# Tuning a nanobody against a Halomicrobium regulator

The target is a predicted transcriptional regulator from Halomicrobium zhouii, possibly just one domain of it. The site spans two helices and their neighbouring loops.

Target sequence: MGMDRLADQVEKERRDVAIFRAVIEHGPIDIASLAAETDLPEHKVRQSVRMLENDGVVEPSQQGTVPPADVEDQVAAINEGVDHLVDRVEELRSVFSEDVQD

Starting nanobody: QVQLQESGGGLVQPGGSLRLSCAASGSTVSTNMVGWYRQAPGKQREPVAISNVDDRTNYAEPVKGRFTISRDNAQNKVYLQMNSLKPEDTAVYYCWLLRISTLRISWGQGTQVTVSS

Modelled complex:
Amino acid sequence: MGMDRLADQVEKERRDVAIFRAVIEHGPIDIASLAAETDLPEHKVRQSVRMLENDGVVEPSQQGTVPPADVEDQVAAINEGVDHLVDRVEELRSVFSEDVQD
Amino acid sequence: QVQLQESGGGLVQPGGSLRLSCAASGSTVSTNMVGWYRQAPGKQREPVAISNVDDRTNYAEPVKGRFTISRDNAQNKVYLQMNSLKPEDTAVYYCWLLRISTLRISWGQGTQVTVSS
């Protein structure tokens, strides 16, 4: 059943959002400092930062990771993705509730 | 509940200067990321400037060296100083505030800047 995959996806998004928030608040910031700020292992932080950089959600610099110039667009996209995930979870709950009640 | 009100727009000649102001209520400028974007008629909106919590700034390439974002935390305001204005800078300018705790963004109503002879 795909419930473990959904939970894994939510956990991944939680880590990515936590790292993005730390970059907004403390950038420029390096991997070790991000790990300390988010209480995450450095290898998880490095993986997340690499993905966020590839997606244009954060940017590298000589002094560490920084927010991009179009950060408001990136925030809007993150919120849309979170809202979409919430909707999918509610749809799934509704399907089970209808089956049980009938 | 966050409200943003821009002012300071107007008509200015090429080479001139304007200072835009954005008054925030319902949230604090000092603890949040703030910025400006603009939209010209018939064009997609584009980023202009951002300032994060520790006053670190980033600018879009067309405005680097000409525009300066700043904040007055005591008055809860954000500014955009625009120098060496060009006709290409003609647009509606919007301030925005990103609430870090919720990752929610609020936009202002916009102020028109027109650069023409």

All structures and binding outcomes here are computed predictions, not assay measurements. Residues are numbered sequentially along each chain, without an antibody numbering scheme. Every swap is in the binder, and each variant is built from and compared with the template, meaning the best design so far.

## Variant 1

Do M33→W, R56→Y and L103→Q make a better or a worse binder? A worse one, by prediction.

In the template, M33 in CDR1 rests against target I24, P67 and V71, and R56 in CDR2 lies on target P28. The backbone of L103 in CDR3 hydrogen-bonds to target N79. The variant has no reliable modelled arrangement. Tryptophan may crowd methionine's nonpolar pocket, but the three swaps cannot be separated.

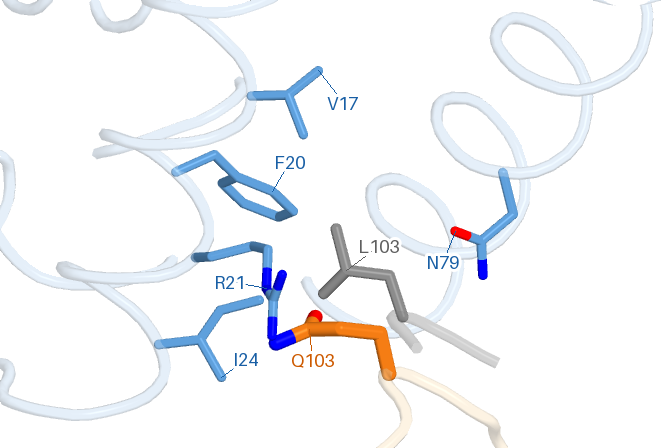
L103→Q near target F20, R21 and N79, with the old side chain gray, the new one orange and target residues blue. Throughout, dashed lines are the polar contacts of just the one model drawn; the text counts only contacts that most of the models share.

## Variant 2

Does the variant with V53→P and D54→E lose affinity? No, it is predicted to gain a great deal.

These CDR2 positions previously only grazed target E25 and H26. Now P53 sits against E25, while E54 leans on H26 and hydrogen-bonds to it. Binder N52 adds a hydrogen bond to the backbone of target E25. Proline may steady the loop while the longer glutamate reaches the histidine, though credit belongs to the pair. This becomes the template.

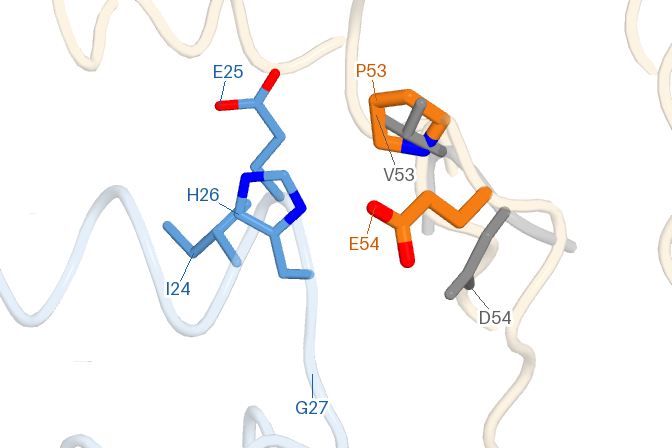
V53→P and D54→E beside target I24, E25, H26 and G27.

## Variant 3

What's the binding verdict on L98→V with L103→Y? Unfavorable: much weaker predicted binding.

Both leucines belong to CDR3. L98 nestles against target I24 and V75, while L103 touches target F20 and keeps its backbone bond to N79. The variant finds no dependable placement. Valine may fall short of the hydrophobic patch, or tyrosine may be too large for its spot.

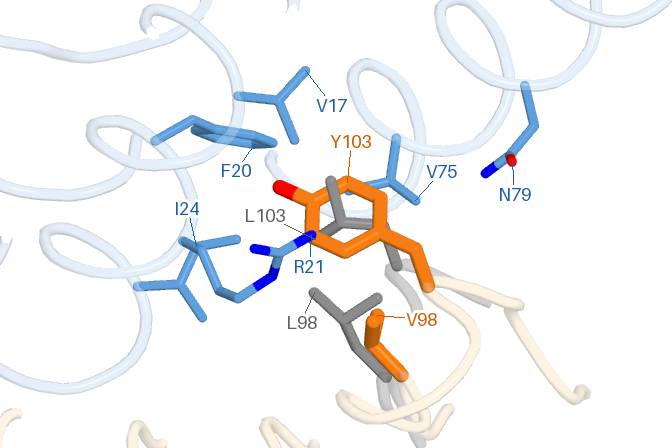
L98→V and L103→Y laid onto the template's pose, near target F20, I24, V75 and N79.

## Variant 4

Does the variant with I100→G and I105→V outperform the template? No, it is predicted to underperform by a wide margin.

In CDR3, I100 covers target R21, I24 and E25. Glycine keeps the backbone hydrogen bond to R21 but gives up that side-chain cover, whereas V105 still meets target E72 and V75. Binder N52 loses its bond to the target's I24 backbone, and new contacts from binder M33, S101 and L103 do not compensate. Removing the side chain at 100 is the likelier cause.

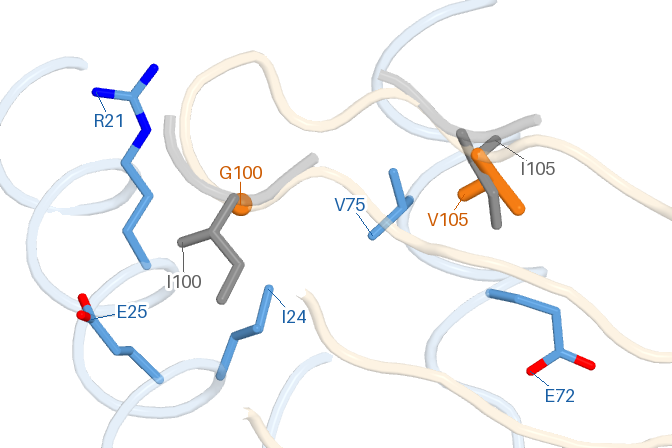
I100→G and I105→V with target R21, I24, E25, E72 and V75.

## Variant 5

Is the binder better or worse with N52→L, L98→F and L103→A? Far worse, according to the prediction.

N52 in CDR2 hydrogen-bonds to the backbone of target I24, E25 and G27, which a leucine side chain cannot do. Phenylalanine adds bulk where L98 meets target I24 and V75, and alanine shortens the reach toward target F20. Any of these could explain why no convincing complex emerges.

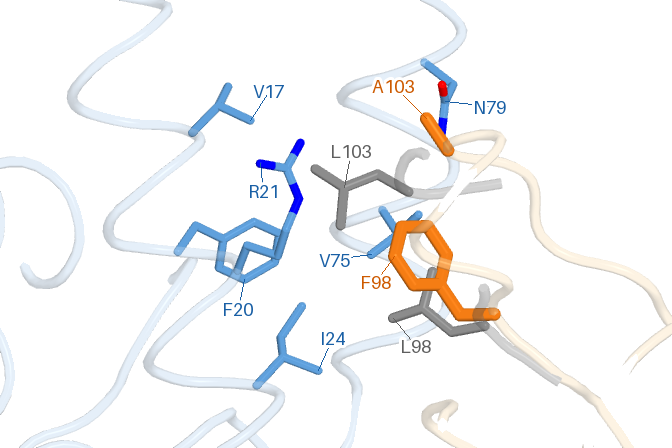
L98→F and L103→A placed on the template's pose, beside target F20, I24 and V75.

## Variant 6

Do L103→I and I105→N cost affinity? No, predicted affinity is about the same.

The binder adopts a different pose, however. I103 trades leucine's contacts with target F20 and N79 for R21, I24, V71 and V75. Where I105 lay against target E72 and V75, N105 touches V71 and forms backbone hydrogen bonds with E72. The new contacts seem to balance the old, and the template stays.

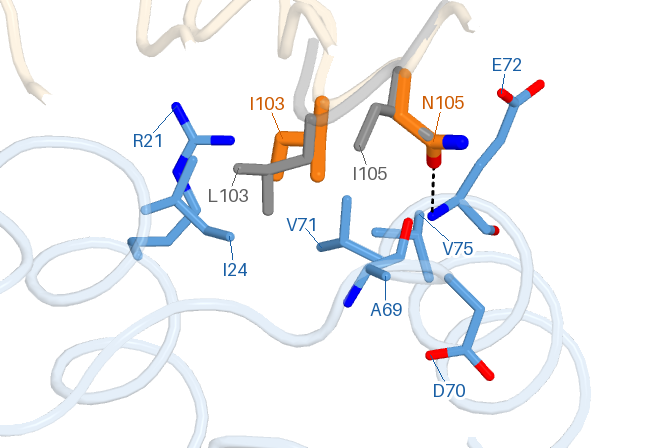
L103→I and I105→N, with the old binder laid onto the new pose, near target R21, I24, V71, E72 and V75.

## Variant 7

How does binding fare with L103→I and R104→F? Unfavorably: it is predicted to be much weaker.

L103 contacts target F20 and N79, while its CDR3 neighbour R104 only brushes N79. With both replaced, the binder has no settled position. Isoleucine was tolerated in variant 6, which casts suspicion on phenylalanine, but that variant had a different partner swap and a different pose.

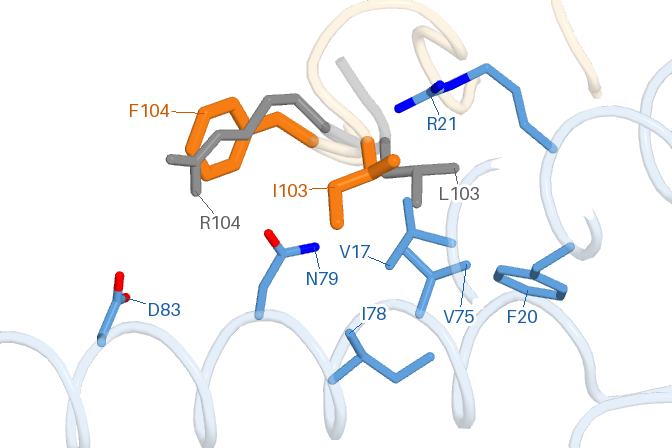
L103→I and R104→F overlaid on the template's pose, near target F20, I78 and N79.

## Variant 8

Is it fair to say that I50→V, P53→Y and L98→Y beat the template? No, the prediction puts them far behind.

The template sets I50 of CDR2 against target V71, P53 against target E25, and L98 against target I24 and V75. No trustworthy arrangement remains after the swaps. Tyrosine at 98 may crowd the hydrophobic patch and bury a hydroxyl, although the other swaps could contribute.

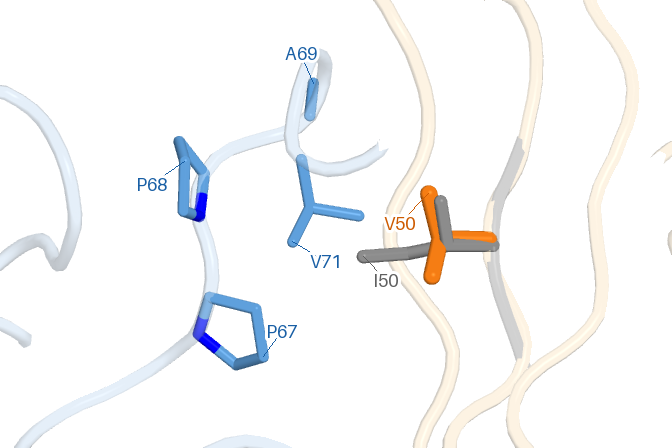
I50→V shown on the template's pose, beside target P67, P68, A69 and V71.

## Variant 9

Do R56→V and R104→L make a better or a worse binder? A much worse one, as modelled.

V56 touches target G27 and P28 just as arginine did. L104 has no lasting target contact, but R104 had only a glancing one with target N79. The contacts do not explain so large a drop. Both swaps remove a positive charge facing an acidic target, which might matter at longer range.

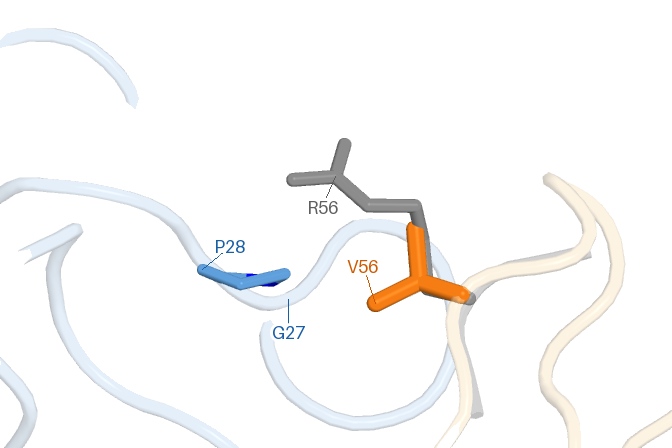
R56→V beside target G27 and P28.

## Variant 10

Does the I105→S variant lose affinity? Yes, it is predicted to.

Isoleucine rests on target E72 and V75, whereas the small serine only skims A69 and E72. The pose shifts: framework R45 loses its salt bridge to target D73, and framework P47 leaves target A69 and D70. Binder M33, Y37 and N52 pick up contacts, apparently not enough. In this template, the larger side chain seems to help seat the binder.

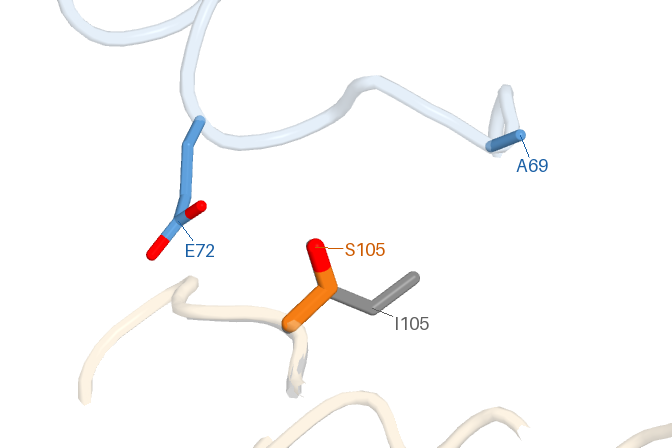
I105→S near target A69 and E72, with the old binder laid onto the new pose.

## Variant 11

What's the verdict on P53→I, D55→G and S101→G? Unfavorable: a large predicted loss of binding.

P53 lies against target E25, D55 in CDR2 has no steady partner, and S101 in CDR3 scarcely reaches target R21. So little contact hardly explains why the variant fails to dock convincingly. Removing a proline while adding two glycines may leave the loops too flexible.

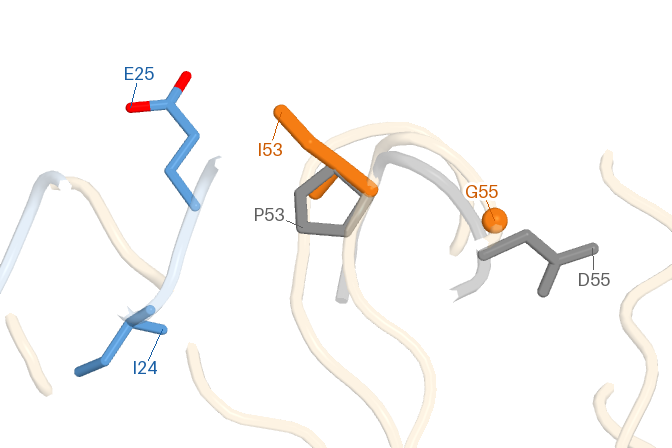
P53→I and D55→G near target I24 and E25.

## Variant 12

Does the variant with N52→I, W96→E and L98→F outperform the template? No, its computed binding is far weaker.

Isoleucine cannot supply the hydrogen bonds from N52 to the target backbone. In CDR3, W96 lies on target V71 and E72, so glutamate there would bring like charges together. Phenylalanine again enlarges the residue facing target I24 and V75. No clear binding mode survives, and all three swaps are suspects.

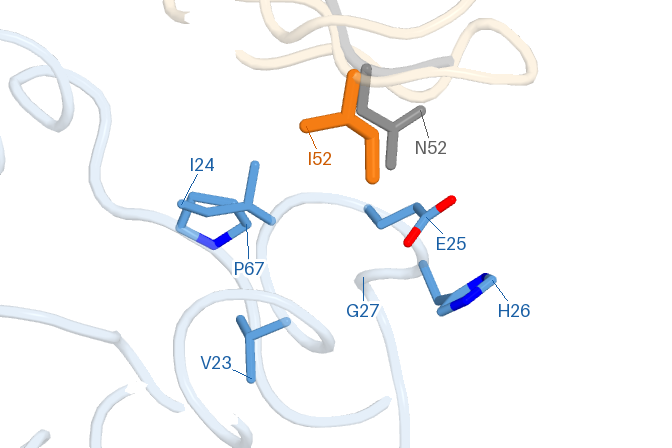
N52→I set onto the template's pose, beside target I24, E25, H26 and G27.

## Variant 13

Is the binder better or worse with S101→E? Neither; it stays comparable in the prediction.

Serine hardly touches target R21, and glutamate hydrogen-bonds to it through the backbone. No salt bridge appears despite the opposite charges, which suggests that this side chain contributes little. The template is unchanged.

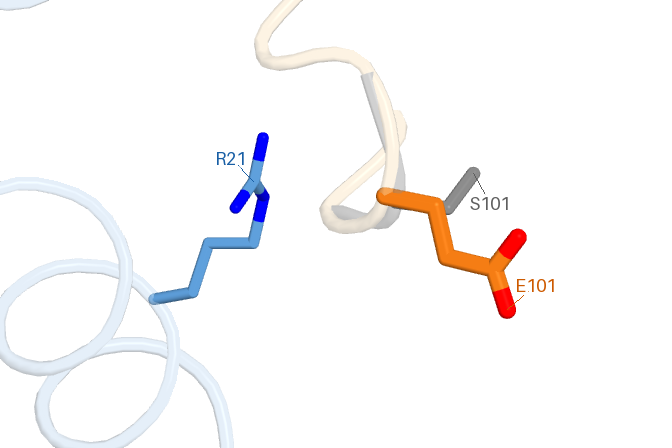
S101→E beside target R21.

## Variant 14

Does I50→V alone lose affinity? No, predicted affinity is preserved.

Valine keeps isoleucine's contact with target V71 and adds A69. Binder M33 reaches target V71 and binder N58 hydrogen-bonds to target E59, while L103 leaves target F20. A smaller aliphatic residue seems acceptable here, which points to the tyrosines as the trouble in variant 8. The swap is not carried forward.

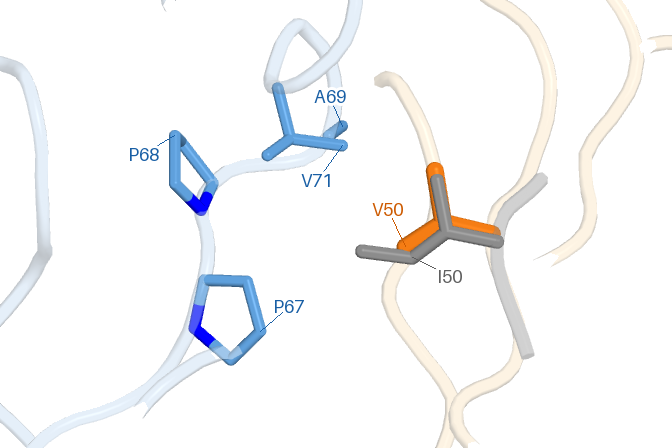
I50→V with target P67, P68, A69 and V71.

## Variant 15

What's the binding verdict on R56→W? Favorable: stronger predicted binding.

Arginine touches target G27 and P28, while tryptophan spreads across P28, V66 and P67. Its broad ring plausibly suits this nonpolar, proline-rich surface. Binder M33 also gains target V71, although N52 loses its bond to the target's E25 backbone and L103 slips off target F20.

This lone swap earns the credit and joins the template. Since it removes an arginine, lost charge at 56 is unlikely to explain variant 9 by itself.

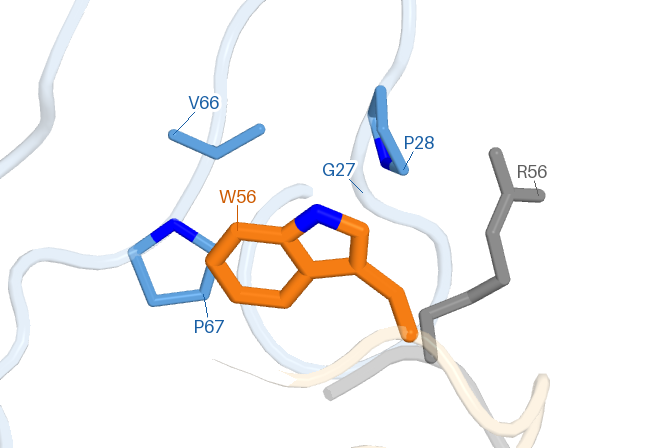
R56→W against target G27, P28, V66 and P67.

## Variant 16

Do I50→L, W96→Y and I105→S together outperform the template? Yes, they are predicted to.

L50 keeps target V71 but drops A69, and Y96 keeps target E72 but drops V71. S105 replaces isoleucine's packing on target E72 and V75 with a hydrogen bond to E72. Framework Y37 now hydrogen-bonds to target D70 and the E72 backbone. The salt bridge from binder R45 to target D73 disappears, as does the contact between L98 and target I24.

Smaller residues at 96 and 105 may let this polar network form. Serine alone hurt in variant 10, so its value appears to depend on its surroundings. All three swaps enter the template.

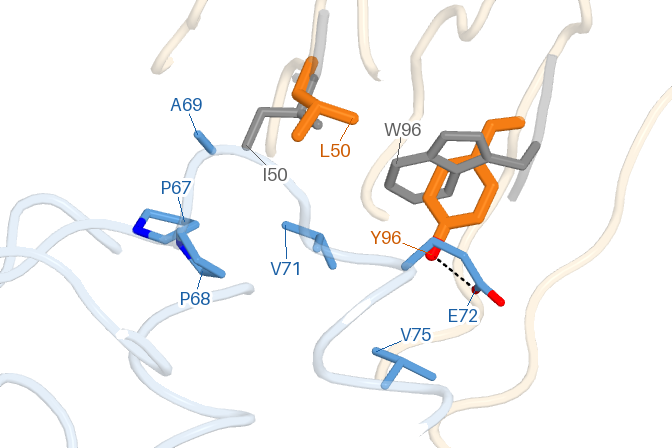
I50→L and W96→Y near target A69, V71, E72 and V75.

## Variant 17

Do W56→S, L103→M and S105→D give a better or a worse binder? A far worse one, by prediction.

Serine gives up the ring that covers target P28, V66 and P67. Methionine replaces a leucine now resting on target F20, R21 and V75. Aspartate puts a negative charge where S105 hydrogen-bonds to target E72. No reliable complex is modelled; lost packing and charge repulsion are both plausible causes.

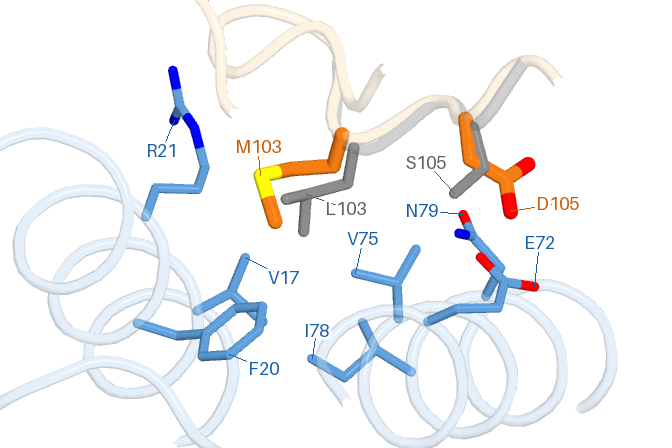
L103→M and S105→D superimposed on the template's pose, near target F20, R21, E72 and V75.

## Variant 18

Does the variant with P53→V, E54→Y and S101→G lose affinity? No, it is predicted to hold about level.

V53 rests on target E25 as proline did, and Y54 extends glutamate's contact with target H26 to include E25. G101 retains the backbone bond to target R21, though I100 loses its own. Binder N52 regains its bond to the target's E25 backbone. Proline at 53 and serine at 101 therefore seem dispensable in this combination. The template stays.

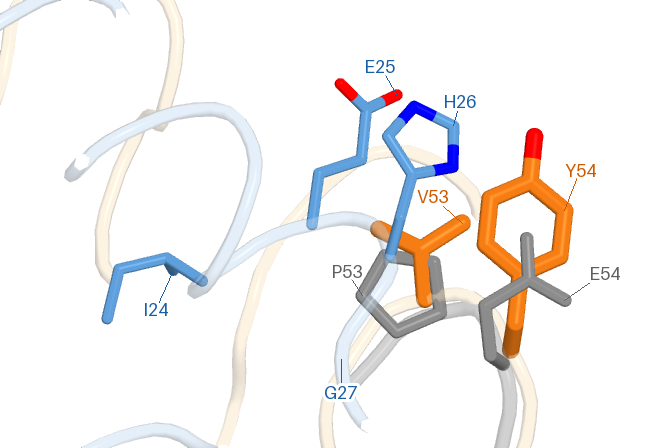
P53→V and E54→Y beside target I24, E25, H26 and G27.

## What this target wants

The best design is variant 16, which carries I50→L, V53→P, D54→E, R56→W, W96→Y and I105→S. It is predicted to bind far better than the starting nanobody, with a confidently modelled interface.

Final sequence: QVQLQESGGGLVQPGGSLRLSCAASGSTVSTNMVGWYRQAPGKQREPVALSNPEDWTNYAEPVKGRFTISRDNAQNKVYLQMNSLKPEDTAVYYCYLLRISTLRSSWGQGTQVTVSS

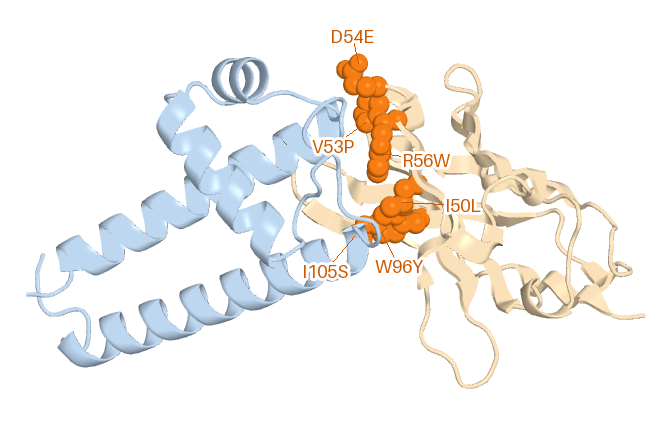
The final complex, with the target pale blue, the binder pale orange and side chains that differ from the start as orange spheres.

The predictions favor aliphatic side chains over the target's helices. Binder M33 and L50 meet target V71, L98 meets V75, I100 covers R21, I24 and E25, and L103 rests on F20, R21 and V75. Every variant that alters 98 or 100 fares much worse, though none alters either position alone.

In CDR2, they favor asparagine at 52 for hydrogen bonds to the target backbone, and tryptophan at 56 over target P28, V66 and P67. Positions 53 and 54 should reach target E25 and H26, which proline with glutamate and valine with tyrosine both achieve.

At target D70 and E72, the favored arrangement combines hydrogen bonds from binder Y37 and S105 with packing from Y96 and framework W107. Position 101 bonds through its backbone and tolerates varied side chains.

Judging mostly from combined swaps, the predictions argue against acidic residues at 96 or 105, hydrophobic replacements for N52 or R104, small residues at 56 or 100, and resizing L98.